# Designing a nanobody against vitellogenesis-inhibiting hormone

Our target is vitellogenesis-inhibiting hormone from isopods: YNIPLGWGRRDMPGCLGVLGNRDLYDDVSRICSDCQNVFRDKNVESKCRSDCFSTSYFETCIMALDLAEKISDYKLHASILKE

Our starting nanobody, numbered sequentially along the chain: DVQLVESGGGLVQPGGSLRLSCAASGRTSSIKVTGWFRQAPGKAREFVVAITDDGSTKDAVSLEGRFTISRDNAKNTVYLQINSLRPEDTAVYYCASNLVVWENVLPHEKFYQYWGQGTLVTVSS

This is the structural model for those sequences.
Amino acid sequence: YNIPLGWGRRDMPGCLGVLGNRDLYDDVSRICSDCQNVFRDKNVESKCRSDCFSTSYFETCIMALDLAEKISDYKLHASILKE
Amino acid sequence: DVQLVESGGGLVQPGGSLRLSCAASGRTSSIKVTGWFRQAPGKAREFVVAITDDGSTKDAVSLEGRFTISRDNAKNTVYLQINSLRPEDTAVYYCASNLVVWENVLPHEKFYQYWGQGTLVTVSS
Repeated sequence: YNIPLGWGRRDMPGCLGVLGNRDLYDDVSRICSDCQNVFRDKNVESKCRSDCFSTSYFETCIMALDLAEKISDYKLHASILKE
Repeated sequence: DVQLVESGGGLVQPGGSLRLSCAASGRTSSIKVTGWFRQAPGKAREFVVAITDDGSTKDAVSLEGRFTISRDNAKNTVYLQINSLRPEDTAVYYCASNLVVWENVLPHEKFYQYWGQGTLVTVSS
């Protein structure tokens, strides 16, 4: 049984808001996982997660999943995680 | 946001050539990729070619180099030159764009965020 080493503020540079907001992180993390399943390319998830979900890669993934009506909610969640 | 309008489609004879235009308006300085897709009657939409903001291109291998993409930044317009036209090139041609470059997914239509309405190319024998 391994608890992920590196959980905490120091281990997620640029994502200081993850502490105390695990539910928001899980939501945006699922976006990037599902996006990789759409495109089937090993670099998709890491680009989607880049800069704490704040780049146009994250936005592109939201659109590719047909979630455009929720895009403002997901972008707000990402901004909270980034602080 | 970004709006794309295709033009230049029409009726041509086999062996002819045609140049399609994709005029962009809105946040055009944010565009990083423009691609062309086509959809023949009764077929799925397929990737033709794309150009990135650094001038790199990616072509569909099956089209044998008959399709050439170029860009005029002063006019915010991307062109598709189609040479040696064949009846099987008959299709509605769409341009599409995105604000990021994702090289390995450029052929995938779900990558593209903005789409034109299409221009019809008919190659009659």

Every structure and outcome we discuss is a computer prediction, and none has been measured at the bench.

## 1. F111->L

We begin in the binder's CDR3 loop, where F111 rests against target F39 and T60. Putting leucine there gives a better predicted binder, which becomes the reference.

Leucine only grazes those two residues, but binder V100 now reaches target T60, and binder W102 meets target N43 and hydrogen bonds to its backbone. The smaller side chain may let the rest of the loop settle closer.

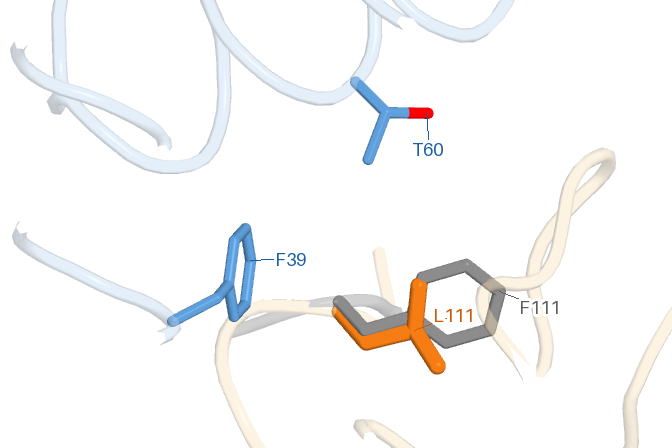
F111->L beside target F39 and T60, with the old side chain gray, the new one orange and target residues blue. In every panel, a dashed line is a polar contact in that particular model; the description keeps to bonds found in a majority of the models.

## 2. V105->Y/K110->V/L111->W

These three binder residues surround target F39. V105 also touches target D41, K110 touches A64 and forms a salt bridge with D66, and L111 brushes T60. The mutant ranks far lower, so we keep the reference.

No reliable binding pose emerges. Two larger rings may crowd the site just as the salt bridge disappears, but we cannot separate these effects.

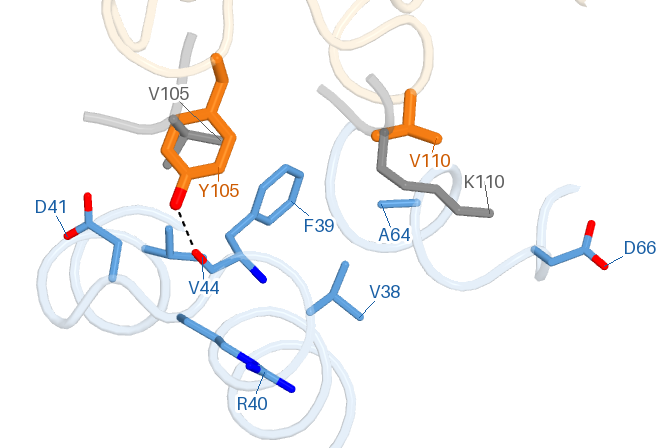
K110->V and V105->Y, with target residues including F39, D41, A64 and D66.

## 3. W102->T

Binder W102 lies against target F39, N43, V44, K47, Y57, T60 and C61, and hydrogen bonds to the N43 backbone. Threonine is predicted to destabilize the complex severely, and we leave it behind.

The binder's placement becomes uncertain. Such a short side chain presumably cannot fill the largely nonpolar site that tryptophan's two rings occupy.

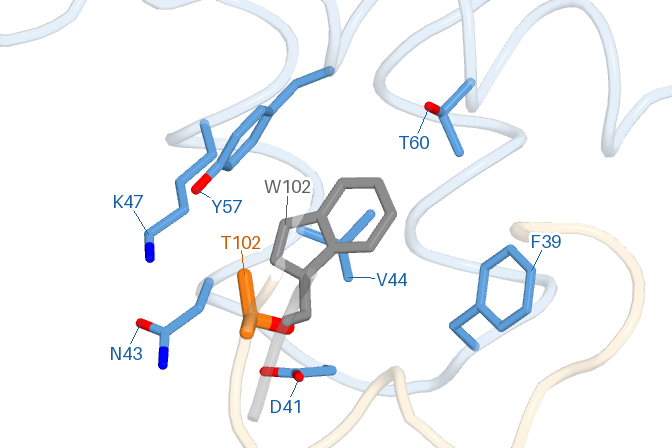
W102->T, with target residues including F39, V44, K47, Y57 and T60.

## 4. V100->I/W102->Y/K110->R

Each substitution here stays within a chemical family. Binder V100 touches target S56, Y57 and T60, W102 makes the broad contact we just saw, and K110 pairs with target D66. The result is a much poorer predicted binder, and the reference stands.

We get no trustworthy pose. Similar chemistry need not mean similar shape, and tyrosine may cover too little of the tryptophan site, though any of the three could contribute.

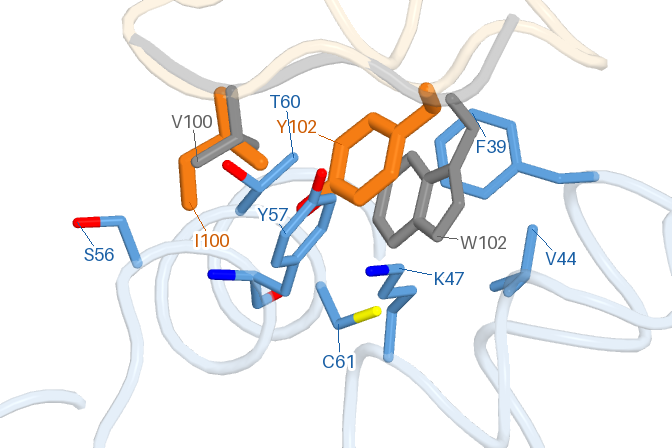
W102->Y and V100->I laid onto the reference pose, with target residues including V44, K47, S56, Y57 and T60.

## 5. V100->G/L111->I/Q113->Y

Now we alter binder V100, against target S56, Y57 and T60; L111, at the edge of target F39 and T60; and Q113, against target M63. This combination ranks far below the reference and is dropped.

Its pose is unresolved. Glycine removes a side chain and adds flexibility, which could loosen the loop, but the other two substitutions cloud the picture.

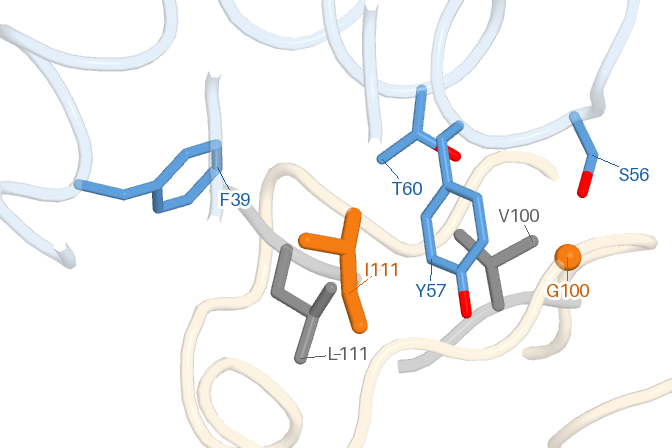
V100->G and L111->I, with target F39, S56, Y57 and T60.

## 6. W102->F/L111->F/Q113->F

Phenylalanine goes into three binder positions: the W102 site, the light L111 contact with target F39 and T60, and the Q113 contact with target M63. A large destabilization is predicted, so none is kept.

There is no dependable pose to inspect. Phenylalanine lacks tryptophan's ring NH and some of its surface, and the mutant also reverses our first substitution. Both may matter.

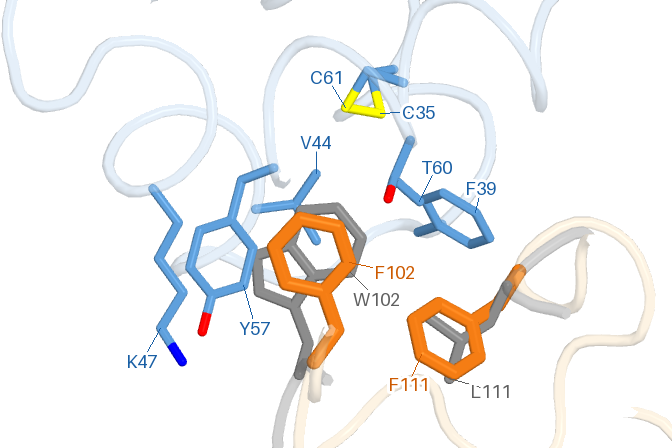
W102->F and L111->F, with target residues including F39, V44, Y57, T60 and C61.

## 7. W102->Q/H108->L/L111->M

Alongside W102 and the lightly engaged L111, we change binder H108, which touches target F39 and hydrogen bonds to the backbone of target V38. We get a far poorer predicted binder and stay with the reference.

The prediction cannot place it with confidence. Losing tryptophan is a plausible cause, given the threonine mutant, although leucine also cannot make histidine's side-chain hydrogen bonds.

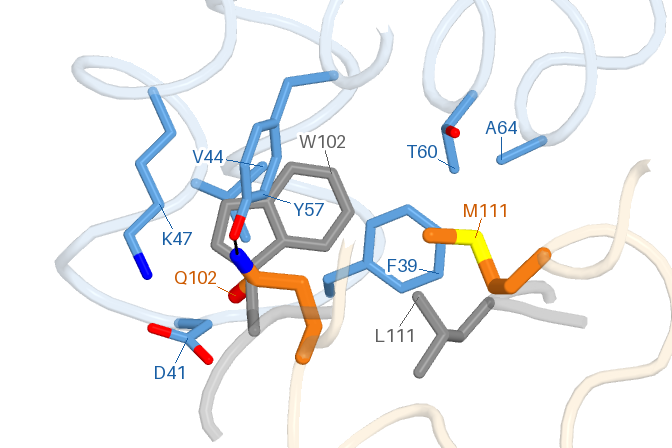
W102->Q and L111->M, with target residues including F39, V44, K47, Y57 and T60.

## 8. Q113->V

Binder Q113 sits against target M63, a nonpolar neighbor. With valine in its place, the mutant ranks lower, and the reference keeps glutamine.

Valine still contacts M63, and binder L111 packs more firmly on target F39. However, binder N98 loses its hydrogen bond to target T60, and W102 loses both interactions with target N43. The cost seems to arise elsewhere in the loop.

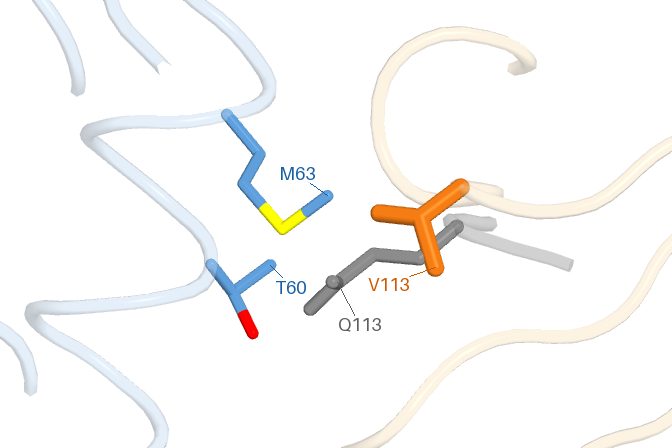
Q113->V, with target T60 and M63.

## 9. E103->P

Binder E103 follows the tryptophan and has no lasting contact with the target. Proline here is predicted to stabilize the complex, and this mutant is our new reference.

Proline makes no steady contact either, so contacts do not explain the gain. It may stiffen the loop in a useful shape, or removing a negative charge may help.

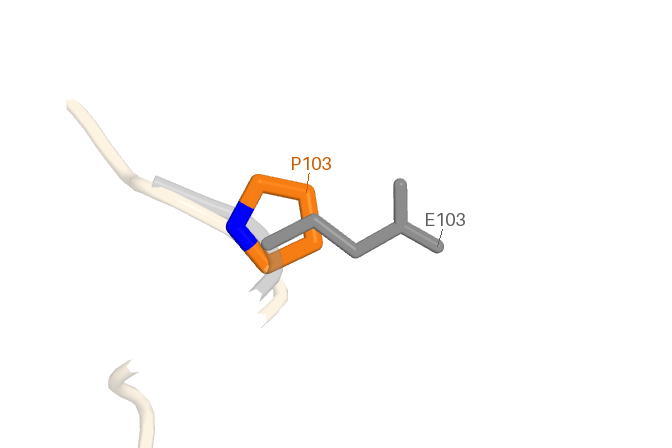
E103->P, with no target residue close enough to be drawn.

## 10. K110->P

Next, proline replaces binder K110, which lies along target F39 and A64 and pairs with D66. The mutant falls far down the ranking and is set aside.

No convincing pose remains. Proline removes the positive charge and the long side chain while constraining the backbone, probably too much change for a residue so engaged with the target.

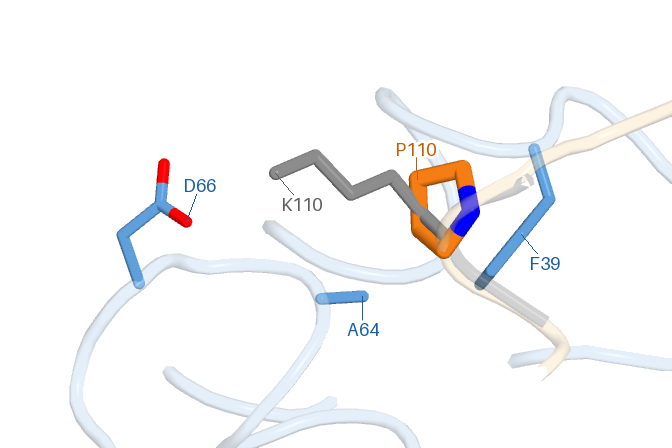
K110->P laid onto the reference pose, with target F39, A64 and D66.

## 11. V105->F

Binder V105 touches target F39 and D41. Phenylalanine makes this a much poorer predicted binder, so valine stays.

The binding arrangement is no longer well defined. Although two aromatic rings can pack favorably, there may be no room for another beside F39. That would also fit the earlier mutant carrying tyrosine here.

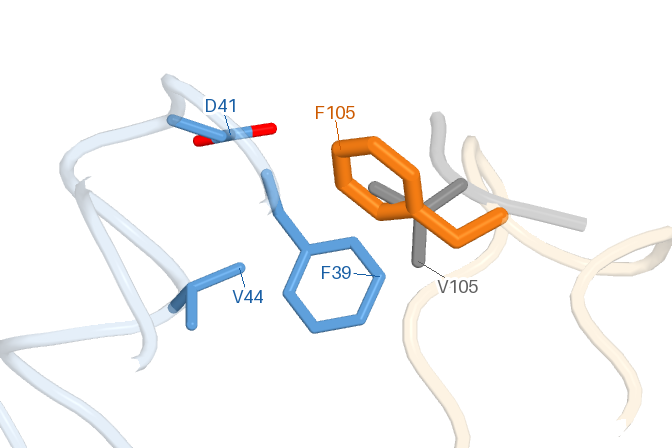
V105->F, with target F39, D41 and V44.

## 12. H108->W

In the current reference, binder H108 leans on target F39. Enlarging it to tryptophan is predicted to destabilize the complex greatly, and we retain histidine.

The pose is too uncertain to show new contacts. The double ring may be too bulky, or histidine's compact, polar shape may be what this spot needs.

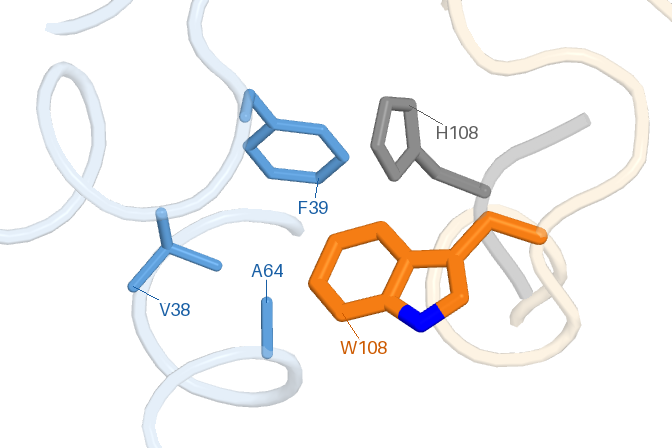
H108->W, with target V38, F39 and A64.

## 13. V100->Y

We return to binder V100, against target S56, Y57 and T60. The tyrosine mutant ranks much lower and goes no further.

It has no credible pose. The loop probably runs too close to this target helix to accommodate a large ring.

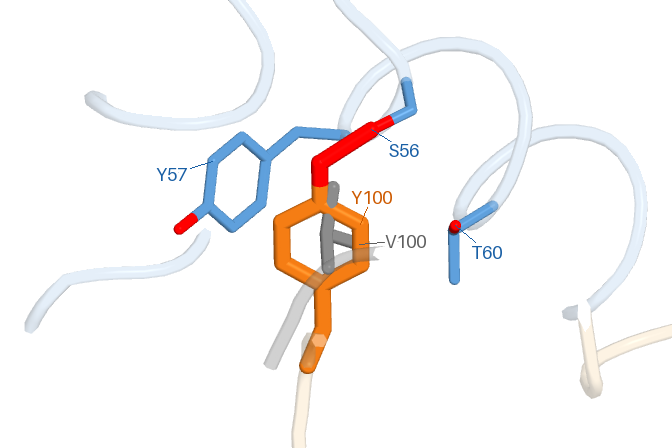
V100->Y, with target S56, Y57 and T60.

## 14. V100->A/N104->G/Q113->V

Three binder side chains shrink together. V100 touches target S56, Y57 and T60, N104 hydrogen bonds to target D41, and Q113 now only skims target E59, T60 and M63. The mutant is a better predicted binder, and all three substitutions enter the reference.

A100 keeps S56 and Y57, G104 hardly reaches D41, and V113 packs against M63. Binder K110 gains a hydrogen bond to the backbone of target A64. Smaller residues may let the loop seat differently, but we cannot credit any one of them. Notice that Q113->V ranked lower on its own in an earlier reference, so its effect may depend on context.

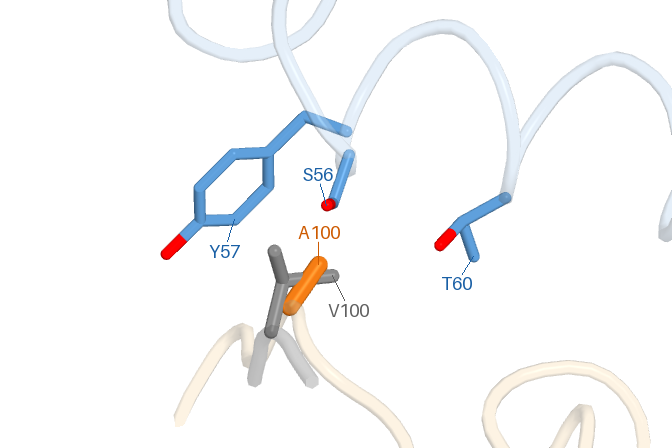
V100->A, with target S56, Y57 and T60.

## 15. A100->G

Binder A100 presents just a methyl group to target S56 and Y57. Removing it is predicted to destabilize the complex strongly, so we keep alanine.

Glycine makes only faint contact with that pair. Binder L99 gains a backbone hydrogen bond to target S56, while K110 loses its bond to target A64. The methyl group likely supplies both packing and backbone restraint.

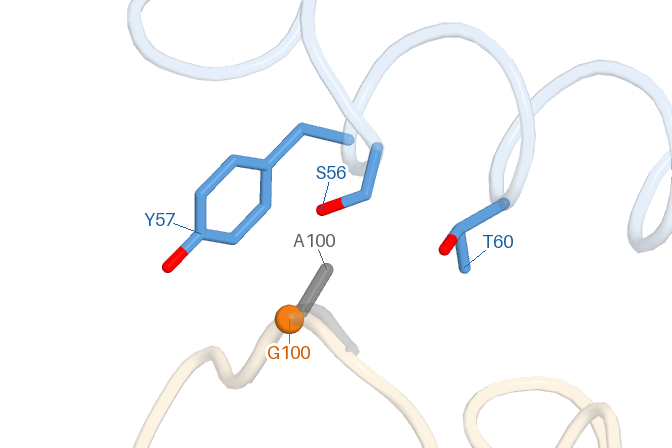
A100->G, with target S56, Y57 and T60.

## 16. K110->D

Here we reverse the charge of binder K110, which touches target F39 and A64, bonds to the A64 backbone and pairs with D66. Aspartate gives a poorer predicted binder and is not adopted.

The packing against F39 and A64 survives, but the hydrogen bond and salt bridge are gone. A short, negative side chain is presumably a poor partner for the negative D66.

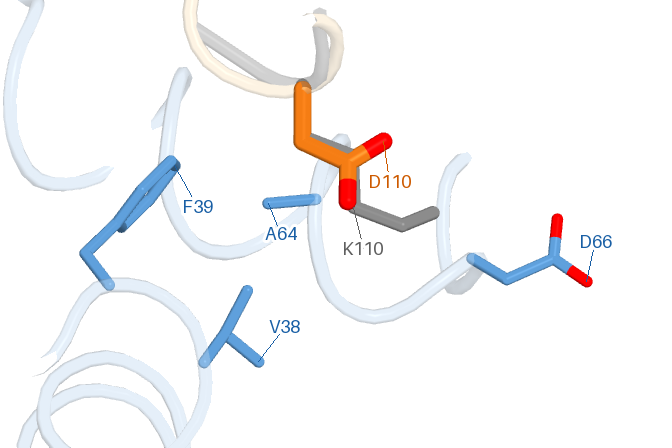
K110->D, with target V38, F39, A64 and D66.

## 17. V105->A

We trim binder V105, against target F39 and D41, to alanine. This ranks lower, leaving the reference unchanged.

Alanine keeps F39 but loses D41. Binder W102 and the G104 backbone pick up contacts with D41, apparently without making up the difference. Valine seems a good intermediate size between alanine and an aromatic ring.

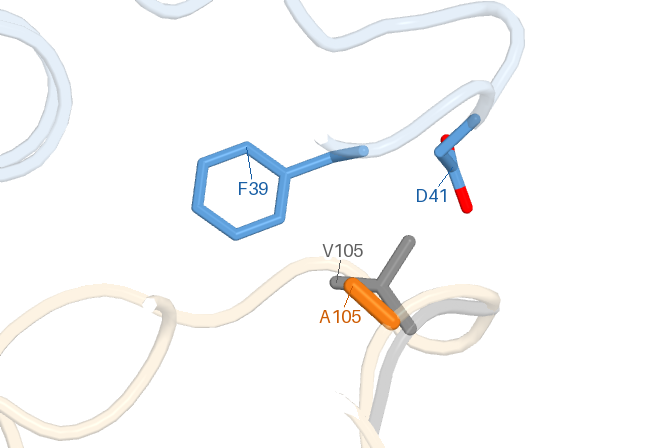
V105->A, with target F39 and D41.

## What this target wants from a binder

The best design is mutant 14, carrying V100->A/E103->P/N104->G/F111->L/Q113->V. It ranks far above the start, with a confidently predicted interface.

Its sequence is: DVQLVESGGGLVQPGGSLRLSCAASGRTSSIKVTGWFRQAPGKAREFVVAITDDGSTKDAVSLEGRFTISRDNAKNTVYLQINSLRPEDTAVYYCASNLAVWPGVLPHEKLYVYWGQGTLVTVSS

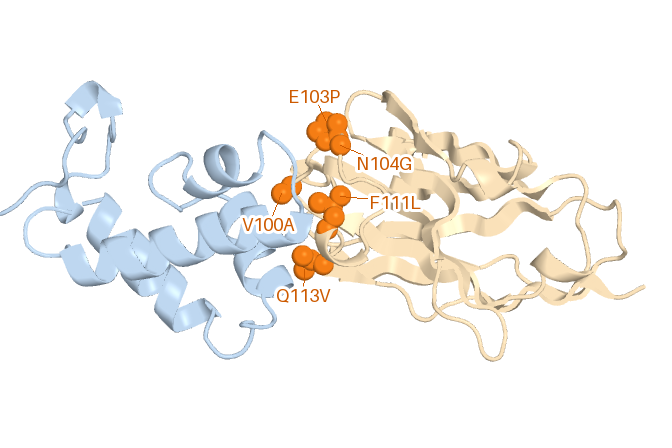
The whole final complex, with the target pale blue, the binder pale orange and side chains that differ from the start as orange spheres.

The predictions favor a CDR3 anchored by W102, spanning target F39, N43, V44, K47, Y57, T60 and C61. Every mutant without that tryptophan loses a reliable pose, though only threonine is tried alone. Binder N98 and the V101 backbone, which we never vary, add hydrogen bonds to target T60 and Y57.

Around target F39, the predictions favor moderately sized binder residues: valine at 105, histidine at 108 and leucine at 111. They also favor lysine at 110, reaching target A64 and D66, and a small nonpolar side chain at 100, facing target S56 and Y57. Proline suits binder position 103, while G104 and V113 have support only in combination with A100.

What the predictions tell us to avoid in the binder is replacing W102, putting larger rings at 100, 105 or 108, trimming 100 to glycine or 105 to alanine, and placing proline or aspartate at 110.